Client: The target is an ACT domain-containing protein from Paenibacillus, possibly just one domain of it. The site spans strands, helices and neighboring loops.

Target sequence: MRTHVLSILLERRPQALQRVTGLLSRGNVDVERWVLGMGDEKDEWQVVLAIRADNTGLNWLIQRLDRQLEVTTVTCCDWKDPEIREWVSRVTGLPCERED

Starting minibinder: NLYFSHGLAAVFMVLPGGELERILQSKKKIDEDKERKLKLLISFIKNDGEVINITVTPKISPKKIEDLIKDLMEKYGIKPEDVAMVMVNEIPQ

Here is the predicted structure of the unmutated complex.
């Protein structure tokens, strides 16, 4: 079990979020962090997730997300990526900082 | 894994009539007796994609989180029919 960060771009529709949350609920993954905001396009949302999963659970989740018509892109991210950190901070109004 | 300062507690859909359906919850179940340092970031995701963030510090956890969400919608004039989802994150103080 390791922590993974995923960036998911999806259509800005509640049904798309229901599909993503449904897959997360059925998967062998533990969602530690969840941030939803606007994507780069006006008709998209972006979800940034921090999850704990083994490689099997992670691969299953990514494959299922890629098959959803409402999901545009699934990317494994580096949690230190300044674009991801800045976006999370902007969306939440909170610093995206380390635990001490 | 030090980039987020908060953790997901739950995600709800808003049903017709304003009831909340829990659709995702952190598998690490953390019960409400840790109220003395607890902050919650409540994010209301509207049907048009706008997000309203409200931070609260409940001094006591005598209520279900659903009741807190409903009280916040009423207090801030957030109409349930405008809200697609509510996300609750625990944040450090």
């Amino acid at each position: 079990m390791r922590t993974h960060v995923l960036s998911i771009l999806l259509e800005r529709r509640p049904q798309a979020l229901q599909r993503v949350t449904g897959l997360l609920s059925r998967g062998n993954v533990d969602v530690e962090r969840w941030v939803l905001g606007m994507g780069d396009e006006k008709d998209e949302w972006q979800v940034v997730l921090a999850i704990r999963a083994d490689n099997t659970g992670l691969n299953w989740l990514i494959q299922r997300l890629d098959r959803q018509l409402e999901v545009t892109t699934v990317t494994c991210c580096d949690w230190k990526d300044p674009e991801i950190r800045e976006w999370v901070s902007r969306v939440t109004g909170l610093p995206c900082e380390r635990e001490d | 894994n030090l980039y987020f300062s908060h953790g997901l507690a739950a995600v709800f859909m808003v049903l017709p009539g304003g009831e909340l359906e829990r659709i995702l919850q952190s598998k690490k179940k953390i019960d409400e007796d840790k109220e003395r340092k607890l902050k919650l970031l409540i994010s209301f995701i509207k049907n048009d994609g706008e997000v309203i963030n409200i931070t609260v510090t409940p001094k006591i956890s005598p209520k279900k989180i659903e009741d807190l969400i409903k009280d916040l919608m009423e207090k801030y004039g957030i109409k349930p029919e405008d809200v697609a989802m509510v996300m609750v994150n625990e944040i450090p103080q």

Consultant: All structures and binding effects here are computed, and would take experiments to confirm.

Client: Suppose the binder takes N to Y at position 1, Y to I at position 3 and M to Y at position 85. N1 grazes target T3, Y3 shares a backbone hydrogen bond with target E97, and M85 rests on target L17 and T21.

Consultant: Predicted binding is much weaker, with no reliable pose. Tyrosine at 85 might crowd the target helix, but the three effects can't be separated.

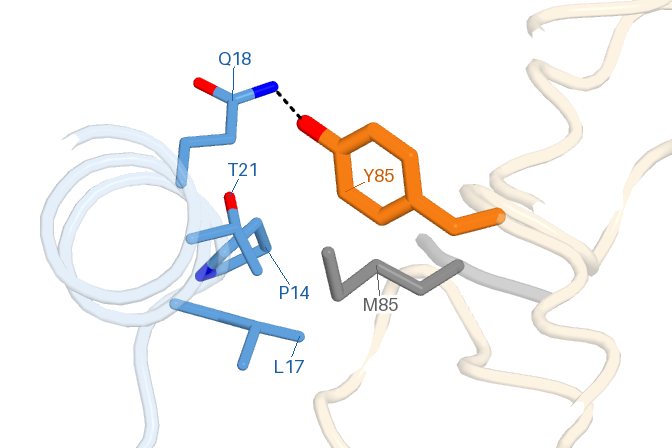
M to Y at position 85 near target L17 and T21, with the old side chain gray, the new orange and target residues blue. Here and below, any dashes link polar atoms that lie close in one sampled model; the discussion ignores those that don't recur across predictions.

Client: What about L to I at position 2, Y to L at position 3 and G to A at position 49? Binder L2 lies against target W79 and R98, Y3 bonds to target E97, and G49 skims target R12 and W45.

Consultant: This candidate is expected to be a much weaker binder. Its placement is too uncertain to show which substitution is responsible.

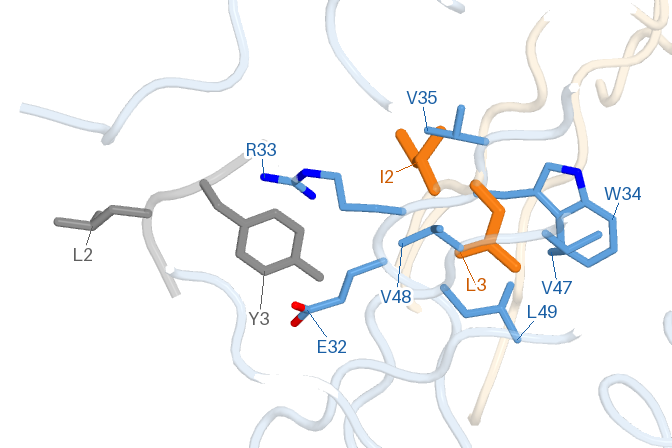
L to I at position 2 and Y to L at position 3, overlaid on the earlier pose, with target R33, W34 and V48.

Client: And G to W at position 7? That glycine, in the binder's first strand, hardly reaches target E32 and R33.

Consultant: Predicted binding is far weaker, and no dependable pose emerges. In this sequence, the large ring may be hard to accommodate.

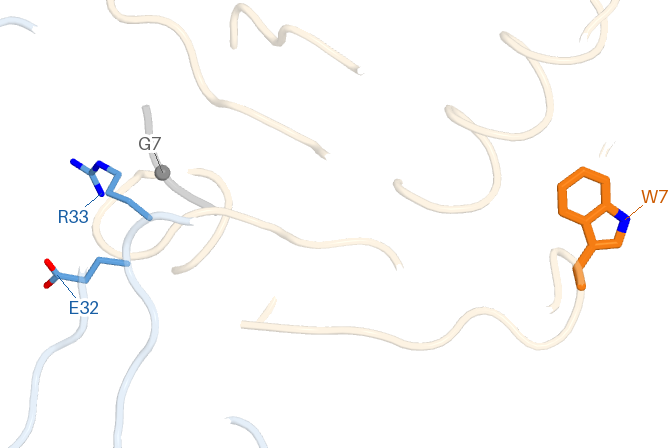
G to W at position 7, overlaid on the earlier pose, beside target E32 and R33.

Client: How does L to S at position 2 fare, replacing the loop leucine against target W79 and R98?

Consultant: It is expected to be a much weaker binder, with no settled placement. A small polar serine probably can't replace leucine's nonpolar surface.

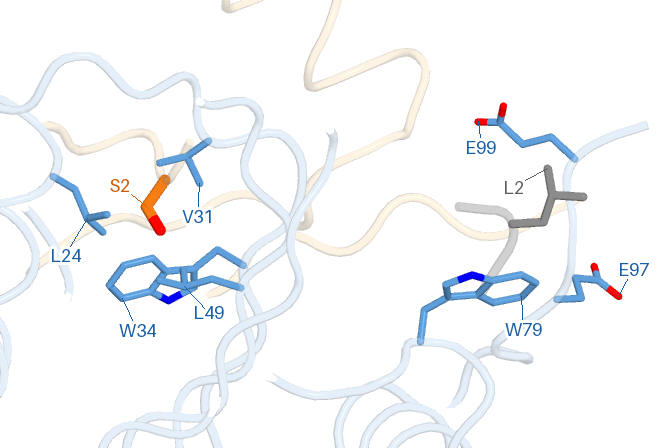
L to S at position 2, overlaid on the earlier pose, with target W79, E97 and E99.

Client: Take M to E at position 87, where the binder's fifth strand meets target W34.

Consultant: Predicted binding is far weaker. There is no trustworthy pose to inspect, but burying a charge against tryptophan would likely cost glutamate its water with little in return.

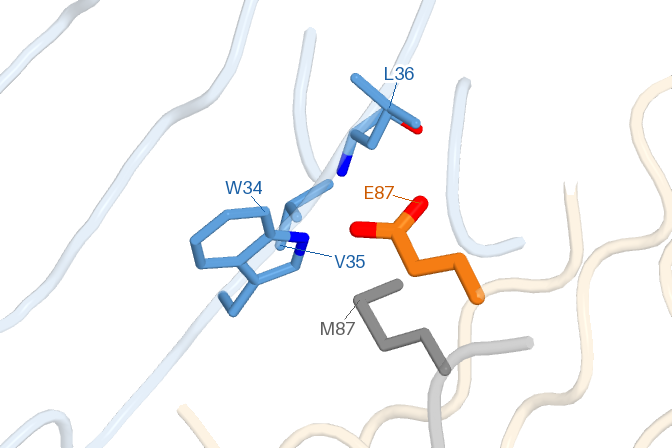
M to E at position 87, overlaid on the earlier pose, near target W34, V35 and L36.

Client: Consider S to Y at position 5, I to V at position 23 and N to Q at position 89. Binder S5 hydrogen-bonds to the backbone of target P95, I23 brushes target T21 and S25, and N89 grazes target W34.

Consultant: That is expected to be a weaker binder, and its pose is unresolved. Tyrosine probably can't reproduce serine's short-reach bond, though the other substitutions may contribute.

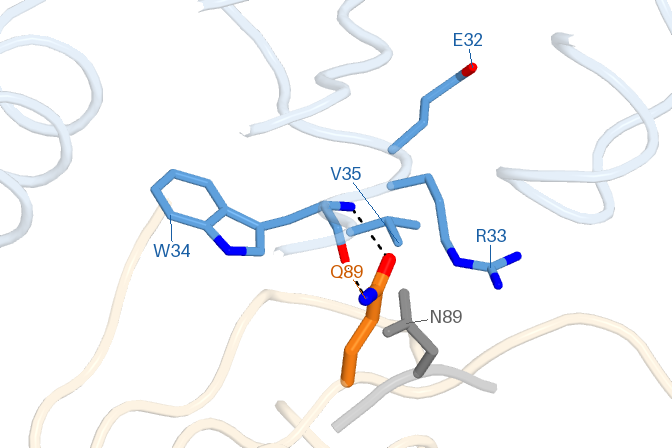
N to Q at position 89 near target E32, R33, W34 and V35.

Client: What does Y to I at position 3 do alone? The binder's tyrosine pairs its backbone with that of target E97.

Consultant: Predicted binding is about the same, so the start remains the best design so far. I3 keeps the bond and touches target E99, while binder V11 and N89 settle against target T21 and W34, respectively. A backbone bond needs no particular side chain, which may explain the tolerance.

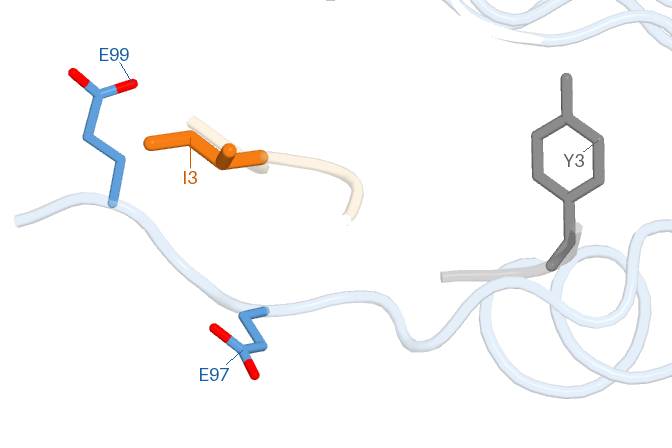
Y to I at position 3 beside target E97 and E99, with the old binder overlaid on the new pose.

Client: Suppose we combine F to Y at position 4, M to F at position 13 and A to R at position 84. Binder F4 nestles among target R33, A50, V88 and C96, M13 meets target Q18, and A84 meets target P14.

Consultant: Predicted binding is much weaker, without a credible pose. A hydroxyl in a largely nonpolar pocket could be costly, as could extra bulk against the target helix, but neither is isolated.

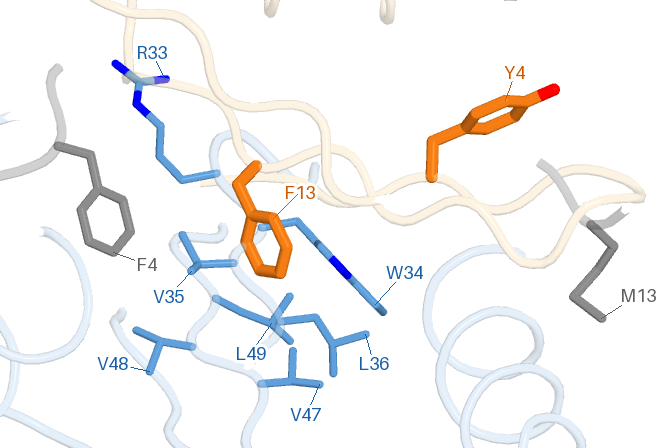
F to Y at position 4 and M to F at position 13, overlaid on the earlier pose, with target R33, W34 and V48.

Client: And F to L at position 4 by itself, in that same pocket?

Consultant: Predicted binding is essentially unchanged, and F4 stays. Leucine keeps target A50 and V88 and trades R33 and C96 for W79, while binder P92 picks up target L94. The pocket apparently accepts another hydrophobic shape.

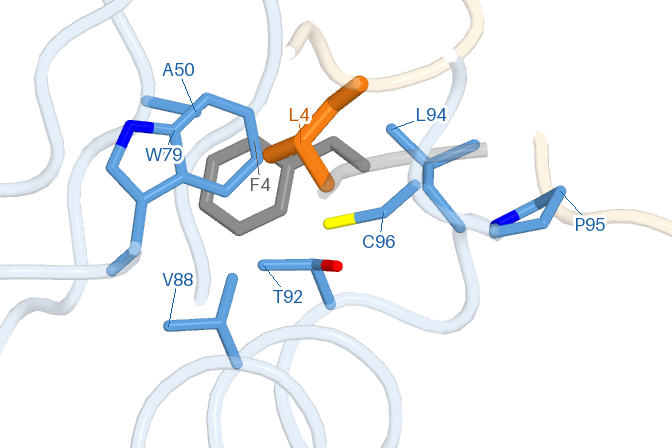
F to L at position 4 among target A50, W79, V88 and C96.

Client: What about G to W at position 7, I to V at position 23 and I to V at position 45? Binder G7 skims target E32 and R33, I23 skims target T21 and S25, and I45, in the third strand, leans on target L36 and W45.

Consultant: This candidate is expected to be a stronger binder and becomes the best design so far. W7 lies against target E32 and R33, V23 grazes target S25, and V45 meets target L17 and W45. Binder F4 loses target C96. Tryptophan can cover the long stems of charged side chains, but it was harmful alone, so any benefit seems to depend on one or both valines.

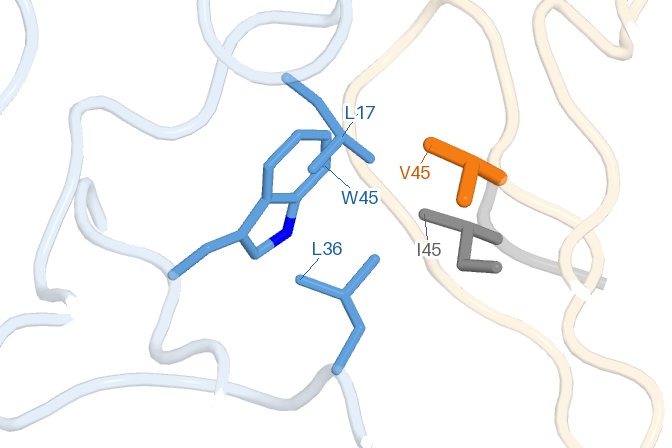
I to V at position 45 near target L17, L36 and W45.

Client: On that design, how does G to A at position 49 fare? This fourth-strand glycine only brushes target R12, M38 and W45.

Consultant: Predicted binding is far weaker, with no reliable placement. The added methyl may not fit this version of the interface, though there are no contacts to confirm that.

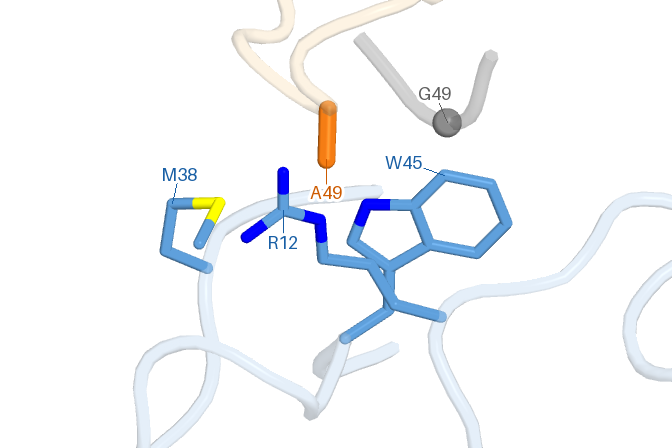
G to A at position 49 near target R12, M38 and W45.

Client: Take W to F at position 7, where the binder's tryptophan covers target E32 and R33.

Consultant: That is expected to be a weaker binder. Phenylalanine retains only R33, and binder K27 loses its hydrogen bond to the backbone of target V29. The smaller ring probably can't span both neighbors.

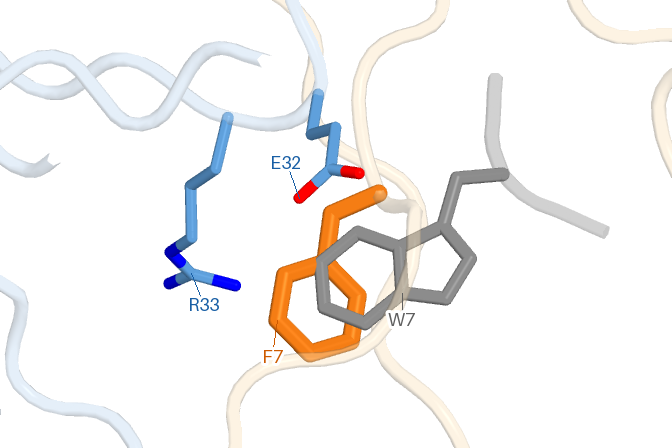
W to F at position 7 beside target E32 and R33, with the old binder overlaid on the new pose.

Client: And A to L at position 9? That first-strand alanine has no lasting contact with the target.

Consultant: Predicted binding is stronger, so L9 joins the best design so far. It has no lasting contact either, although binder H6 now reaches target L94. The contacts don't really explain the gain; leucine may steady the binder's sheet.

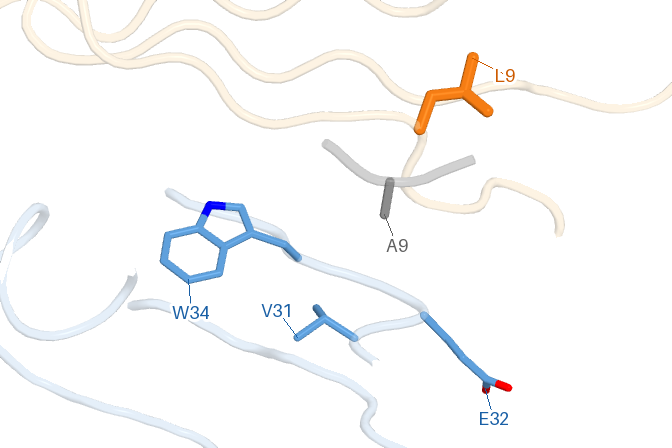
A to L at position 9, with target V31, E32 and W34.

Client: Consider L to S at position 2, K to Q at position 64 and E to P at position 66. Binder L2 now just grazes target R33, while K64 and E66, in the binder's helix, have no persistent target contact.

Consultant: It is expected to be a much weaker binder. None of the new residues holds onto the target, and the pose shifts. Binder Y3 leaves target W79 and R98, and F4 loses its backbone hydrogen bond to target R33. Proline may disturb the helix, and serine may loosen the loop.

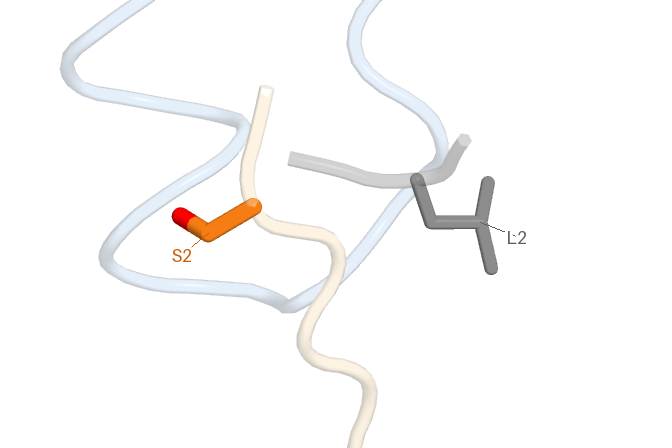
L to S at position 2, with the old binder overlaid on the new pose and no target residue near enough to draw.

Client: What if L to S at position 2 comes alone, from that same light contact with target R33?

Consultant: Predicted binding is weaker, so leucine stays. S2 touches target W79 and binder S5 gains target E97, which doesn't account for the decline. The milder loss suggests that one or both helix substitutions added to the previous candidate's.

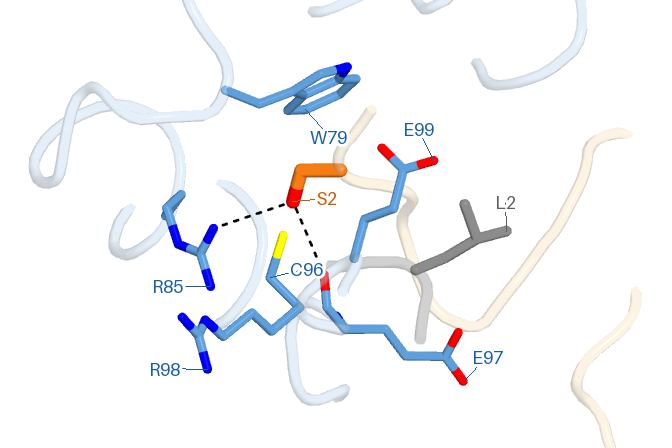
L to S at position 2 near target W79, E97 and R98, with the old binder overlaid on the new pose.

Client: How does G to A at position 49 fare on the current design? The glycine still skims target R12, M38 and W45.

Consultant: Here predicted binding is stronger, and the substitution is kept. A49 rests against target R12 and W45, and its backbone hydrogen-bonds to R12. Binder F4 gains target V48, V45 gains target L17, and the V23 backbone bonds to target S25. Binder V11 and L24 lose target W34, and V23 loses target T21. Only L9 distinguishes this from the earlier candidate with this single substitution, so it may seat the binder in a way that lets the methyl fit.

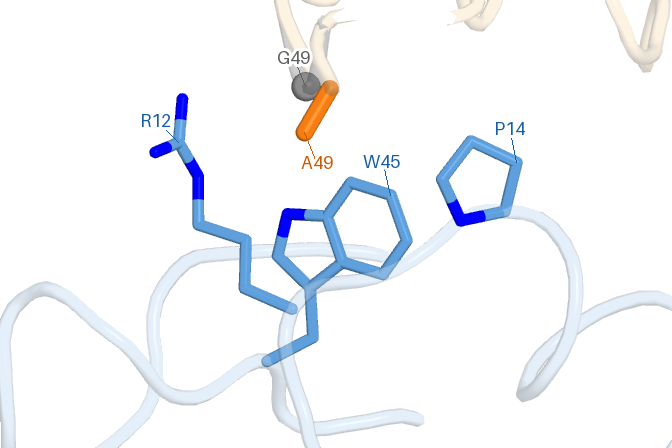
G to A at position 49 near target R12, P14 and W45, with the old binder overlaid on the new pose.

Client: Which design is best overall?

Consultant: The one carrying W7, L9, V23, V45 and A49. It has a confidently modelled interface and is expected to be a much stronger binder than the start.

Final sequence: NLYFSHWLLAVFMVLPGGELERVLQSKKKIDEDKERKLKLLISFVKNDAEVINITVTPKISPKKIEDLIKDLMEKYGIKPEDVAMVMVNEIPQ

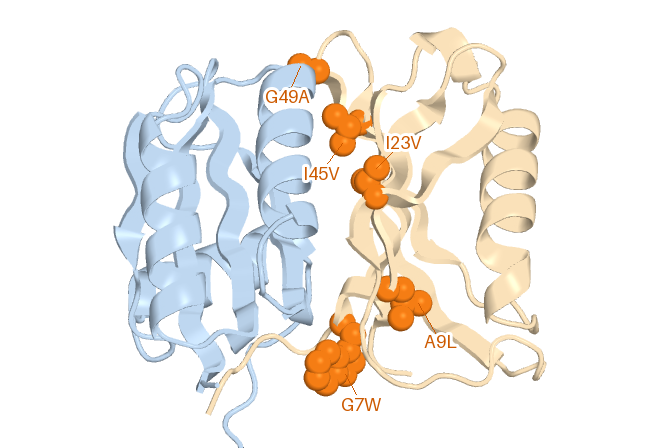
The whole final complex, with the target pale blue, the binder pale orange and side chains that differ from the start as orange spheres.

Client: So what does this target want from a binder?

Consultant: The predictions favor broad nonpolar contact supported by hydrogen bonds. In the binder's opening loop, that means leucine over serine at 2, phenylalanine or leucine at 4 against target A50 and V88, and S5 bonding to target P95. Position 3 tolerates isoleucine in the starting design. Binder L8 pairs its backbone with target E32, while M85 covers target L17 and T21, and M87 covers target W34 and L36.

Other predicted preferences depend on context. Tryptophan at binder position 7 suits target E32 and R33 when accompanied by V23 and V45, and alanine at 49 suits target R12 and W45 once L9 is present. The predictions argue against either substitution without its supporting changes, against a smaller ring at 7 or glutamate at 87, and, less certainly, against proline in the binder's helix.